# Nanobody variants against ribonuclease HII

The target is ribonuclease HII from Eubacteriales: MYTGENKLVIPYNSDDGKPFEDINMWNMGYKLVAGIDEAGRGPLAGPVVAACVILPKNELPDGILDKNNNIRDSKRLSPAQRESLYQIIMSSAIAVGIGRVGPEQIDEINILNATRIAMEQAIHNCSCQPDCVLIDAVELYNCPFPQYSFTKGDIRSLAIAAASIIAKVTRDREMAEWALKYPEYGFDSHMGYGTKQHIECIQRFGLSPIHRKSFCKKIIIGNSKQA

The starting nanobody, numbered sequentially along its chain: DVQLVESGGGSVQAGGSLRLSCAASGKTSKIKIMGWFRQAPGKEREGVAAGSYTSGSTYYADSVKGRFTVSLDNAENTVYLQMNSLKPEDTALYYCAATFANVNQPLLSFFYDYWGQGTQVTVSS

Co-folded model of the target and the binder:
């Protein structure tokens, strides 16, 4: 059940001693193993961004597993640690592809389909065709390569964790630029997520052009402007 | 670990032409896309044109299509922007940028990790 099935999900095991799924794929004979992950499914504003990362077999980048900057701890990384790992990944990966679907299209096709499209774009944009793809808890419909989906894939796969870092940093950079254009919402603080601050700003100022209108229906009160 | 240096800016009359150059040094073999961006006084930086080393595709903002041409020179690690039929609204500081990632929306600035210092283009009416 390893090639062509695309529905294999290996439950997360809390045993930190288990090998990365990337190693399992290399041992099965795959050479170019891609990891795919996204950032930005939940925010009220901005895009969903996905990344596809192919890491070198047998020569992991220096510093990717450092005690104080471990990619396996990606959920707990500070912005500075995440940026450091971003630079390591970008300089050492065999290939990086990025996909992006904006808020208008998210409203048109919903967030789940938008996420799949962003991931498919990321795969298509890689300069190398992968031998297989490892994906964090999503099944793709339009992927010509063997795919393996894992719950908590960012912990179980180095390539998925790397993709998570690339997607998050890229998305956060976009939101920082939007904060310059629409400073009243705090996009550089909450990154578009539905914090108390962000919701209060929406109620006070209405929606910006980058808000996901379909996500914000319950927040708008009284004479709130629909964009 | 890429350094980008733009040149070729200057002043021209409306209808004139300029050719911008951007020389890359450092880890140039990892560059996948090079792009040109511009920022006019009081405006946001915007994507102008980009070229992909991976696909050979070129990309242009609607405002410059048919007037500007981007080209890539692998042997010299250089990207060019040929700007014809220049208009006063093309007046801006023009930046070269590079990324190691492939994207299908390469006129978006946040995909780029490496930036030049910019070269001024001034178009008088």

All structures and binding effects here are computed, not measured.

## CDR3 against the target's strands and helices

Problem: The binder's Phe110 rests against target Arg100, Arg173, Glu174 and Glu177. I'm curious: is F110K predicted to hold the target more firmly than the starting design does?

Solution: No, far less firmly. The variant has no reliable modelled pose, so its contacts are unknown. A flexible, charged lysine probably cannot replace the ring's broad surface.

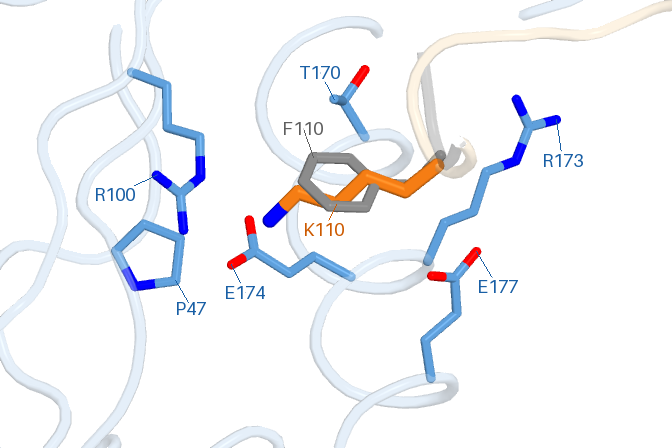
F110K laid onto the earlier pose near Arg100, Arg173, Glu174 and Glu177, with the old side chain gray, the new one orange and target residues blue. These views use one predicted model apiece and draw its polar contacts as dashes; the text follows the consensus of the predictions, so the two can differ.

Problem: The binder's Val103 sits against Ile98 on a target strand. Does V103L reduce predicted binding?

Solution: Yes, it reduces it. Leucine only grazes target Ile98 and Asn125, suggesting that its bulk fits poorly here.

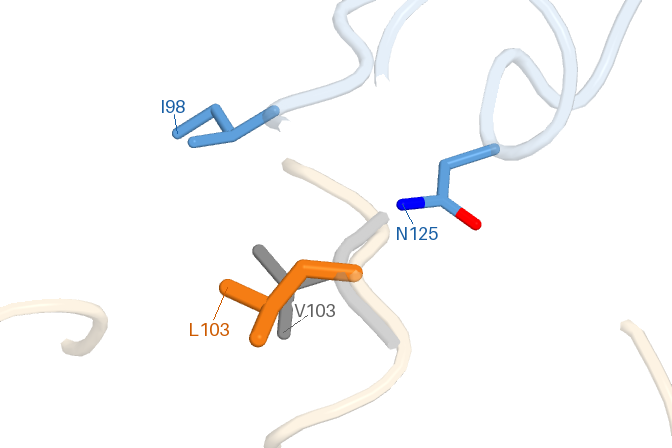
V103L beside target Ile98 and Asn125.

Problem: The binder's Gln105 hydrogen-bonds to the backbone of target Arg100. Is Q105K likely to strengthen binding?

Solution: No, it is predicted to weaken it greatly. Lysine puts a positive charge near Arg100, so repulsion probably replaces the hydrogen bond.

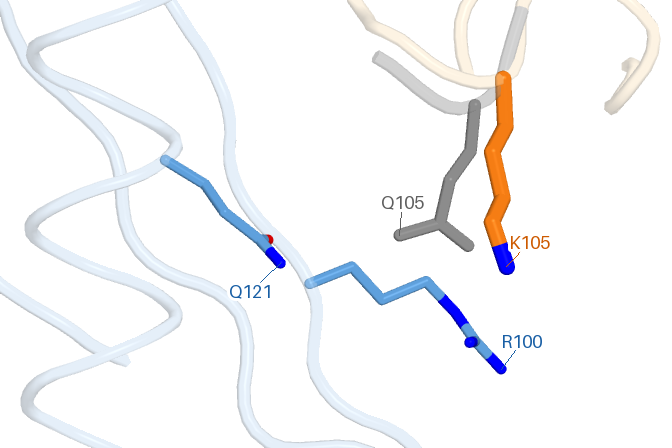
Q105K with target Arg100 and Gln121.

Problem: The binder's Phe100 lies against Met90 and Ser91 on a target helix. Assess whether the F100P variant is likely to gain or lose affinity.

Solution: It is likely to lose a great deal, and no dependable pose emerges. Proline removes the aromatic ring and restricts the backbone, and either could disrupt CDR3.

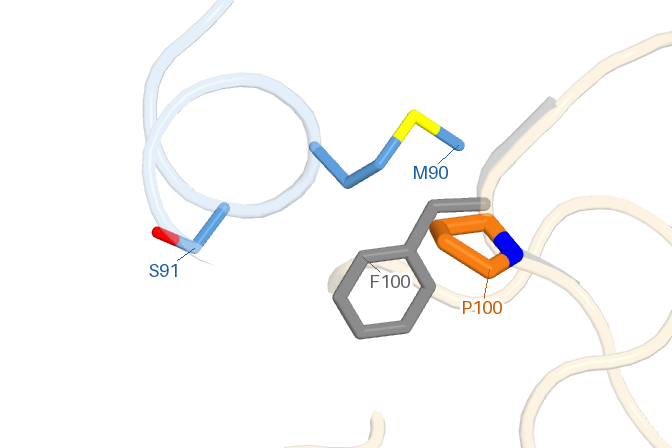
F100P near target Met90 and Ser91.

Problem: The binder still has Gln105, hydrogen-bonded to the target's Arg100 backbone. Is predicted binding gained or reduced with Q105E?

Solution: Gained. Glutamate forms a salt bridge with Arg100, apparently supplying the complementary charge in a side chain of similar size. Q105E is carried forward in the best design so far.

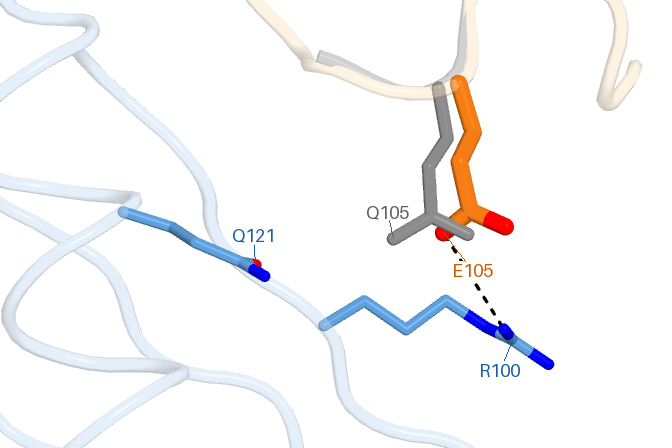
Q105E with target Arg100 and Gln121.

Problem: The binder's Phe110 spans target Arg100, Arg173, Glu174 and Glu177. I'd appreciate your insight: is F110L expected to bind more firmly than the best design so far?

Solution: No, much less firmly. Of those partners, leucine keeps only Glu174, while binder Asn104 shifts its hydrogen bond from target Asn125 to Gln121. Hydrophobicity alone seems insufficient without a flat ring to cover the patch.

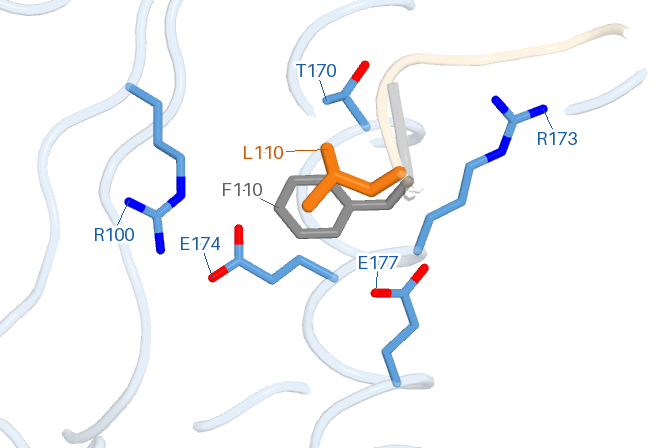
F110L among target Arg100, Thr170, Arg173, Glu174 and Glu177.

## The CDR1 contact and the surface around Arg100

Problem: In the binder's CDR1, Lys30 touches target Ser91 and hydrogen-bonds to the backbones of Ser91 and Ala93. Does K30R reduce predicted binding?

Solution: No, binding holds. Arginine adds a hydrogen bond to the target's Met90 backbone and a contact with Ser92, without evident benefit. Either positive side chain probably suits the carbonyls at this helix end. Lys30 stays.

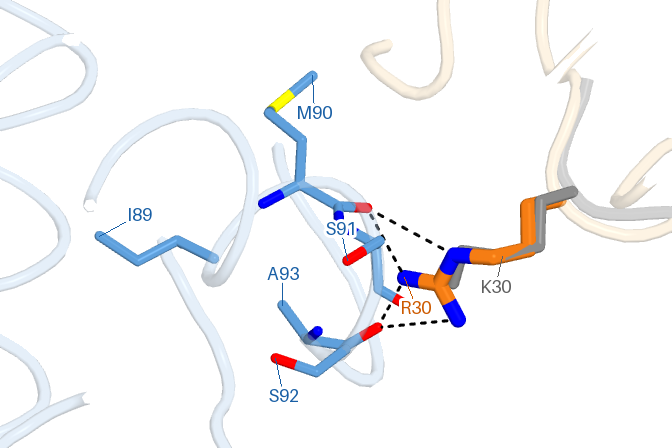
K30R beside target Met90, Ser91, Ser92 and Ala93.

Problem: The binder's Phe110 contacts target Arg100 and the helix bearing Arg173, Glu174 and Glu177. Is F110W likely to strengthen binding?

Solution: No, it probably weakens it. Tryptophan keeps those helix contacts and hydrogen-bonds to Glu174, while binder framework residue Arg45 gains a salt bridge with Glu177. However, the Arg100 contact disappears, suggesting that the larger ring sits less well.

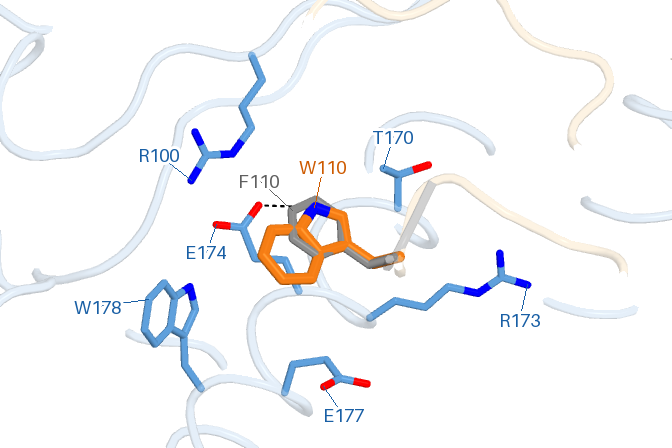
F110W among target Arg100, Arg173, Glu174, Glu177 and Trp178.

Problem: The binder's Glu105 forms a salt bridge with target Arg100. Assess whether the E105L variant is likely to gain or lose affinity.

Solution: It is likely to lose substantially. Leucine hardly reaches Arg100, and binder Leu108 also loses contact with that arginine. Together with the lysine and glutamate variants, this suggests that negative charge matters here.

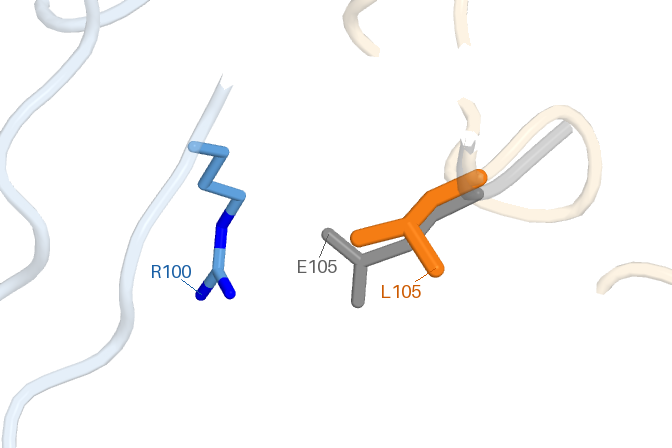
E105L beside target Arg100.

Problem: The binder's Phe111 nestles against target Ile98, Arg100 and Thr170. Is predicted binding gained or reduced with F111Y?

Solution: Gained. Tyrosine keeps Ile98 and Thr170 but loses Arg100, while binder Phe110 now reaches Thr170 too. The neighbouring rings may settle better, though the contacts do not clearly explain the gain. F111Y joins Q105E in the best design so far.

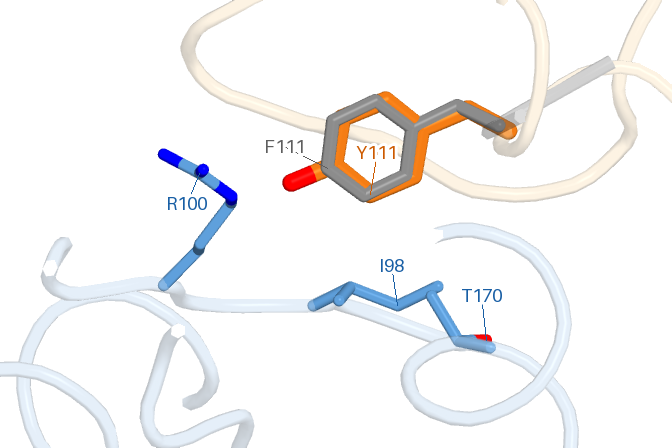
F111Y with target Ile98, Arg100 and Thr170.

Problem: With Tyr111 in place, the binder's Lys30 touches target Ser91 and hydrogen-bonds to the Ala93 backbone. Is K30R now predicted to hold the target more firmly than the best design so far does?

Solution: No, about as firmly. Arginine adds hydrogen bonds to the target's Met90 and Ser91 backbones, but these may merely replace bonds to water. Lys30 is retained.

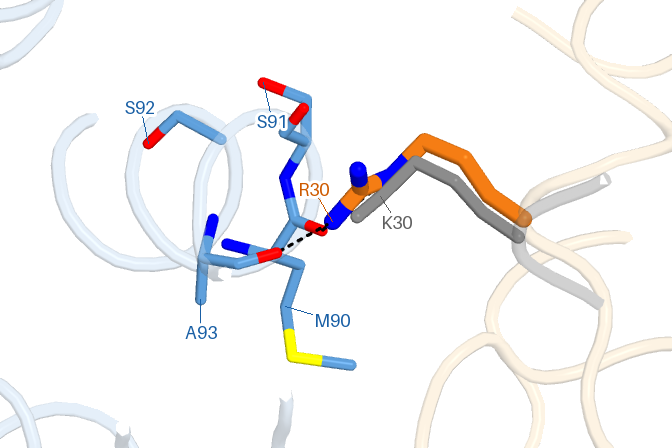
K30R near target Met90, Ser91, Ser92 and Ala93.

## The strand pairing and nearby helices

Problem: The binder's Asn102 pairs backbone to backbone with target Val96 and Ile98. It also touches target Asn125 and hydrogen-bonds to its backbone. Does N102G reduce predicted binding?

Solution: No, it increases it. Glycine gives up Asn125 but preserves the strand pairing, and binder Lys32 gains contact with target Ser127. Removing the side chain may relieve crowding or backbone strain. N102G is carried forward with Q105E and F111Y.

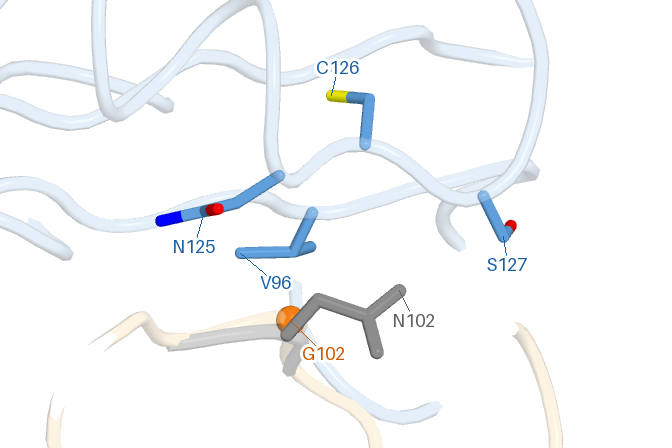
N102G with target Val96, Asn125, Cys126 and Ser127.

Problem: Next to Gly102, the binder's Val103 rests on target Ile98. Is V103N likely to strengthen binding?

Solution: No, it is probably neutral. Asparagine only brushes target Ile98 and Asn125, while binder Ala101 gains contact with target Met90. Leucine makes similarly faint contacts yet fares worse in the earlier design, so compactness may matter more than hydrophobicity. Val103 stays.

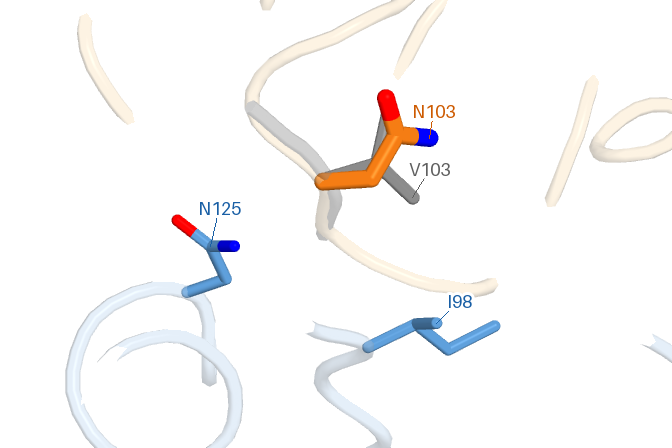
V103N beside target Ile98 and Asn125.

Problem: The binder's Phe110 now touches target Arg100, Thr170, Arg173, Glu174 and Glu177. Assess whether the F110Y variant is likely to gain or lose affinity.

Solution: It is likely to lose affinity. Tyrosine hydrogen-bonds to Arg100 and Glu174 but no longer lies snugly against Arg100 or Thr170. As with tryptophan, new polar bonds apparently fail to compensate for poorer packing. Phe110 stays.

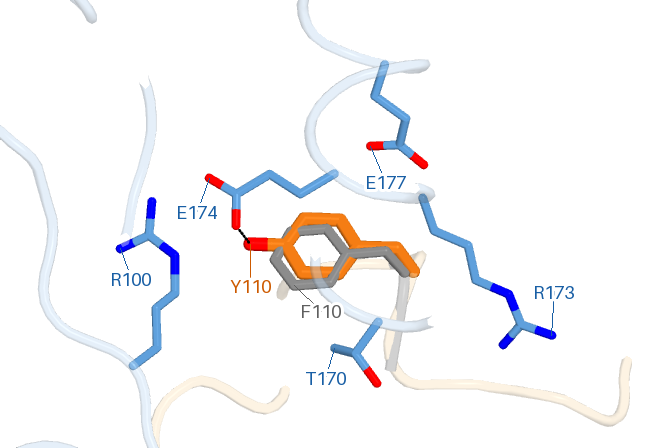
F110Y among target Arg100, Thr170, Arg173, Glu174 and Glu177.

## What the target wants from a binder

The best design overall combines N102G, Q105E and F111Y. It has a confidently modelled interface and is predicted to bind far better than the starting nanobody.

Its sequence: DVQLVESGGGSVQAGGSLRLSCAASGKTSKIKIMGWFRQAPGKEREGVAAGSYTSGSTYYADSVKGRFTVSLDNAENTVYLQMNSLKPEDTALYYCAATFAGVNEPLLSFYYDYWGQGTQVTVSS

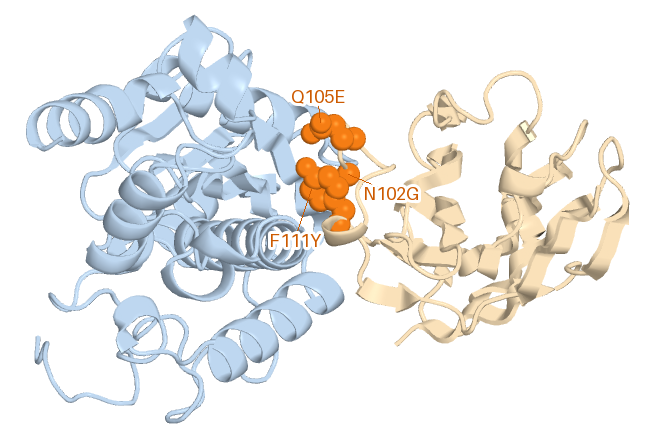
The whole final complex, with the target pale blue, the binder pale orange and side chains that differ from the start as orange spheres.

The predictions favor an interface carried by CDR3. Binder Gly102 pairs with the backbone of target Val96 and Ile98, and an acidic side chain at binder position 105 meets target Arg100. Aromatic rings provide the packing: Phe100 on target Met90, Phe110 between Arg100 and the Thr170–Glu177 helix segment, and Tyr111 on Ile98 and Thr170.

Binder position 103 appears to suit a compact valine or asparagine, and position 30 accepts lysine or arginine. Binder Ser109 bonds to target Glu177, and binder Asp113 to Tyr86 and Arg173, though neither position is tested.

The predictions argue against proline at binder position 100, leucine at 103, and lysine or leucine at 105. Every replacement tried for Phe110 lowers predicted binding, the nonaromatic ones most. Extra hydrogen bonds alone do not reliably make a better design here.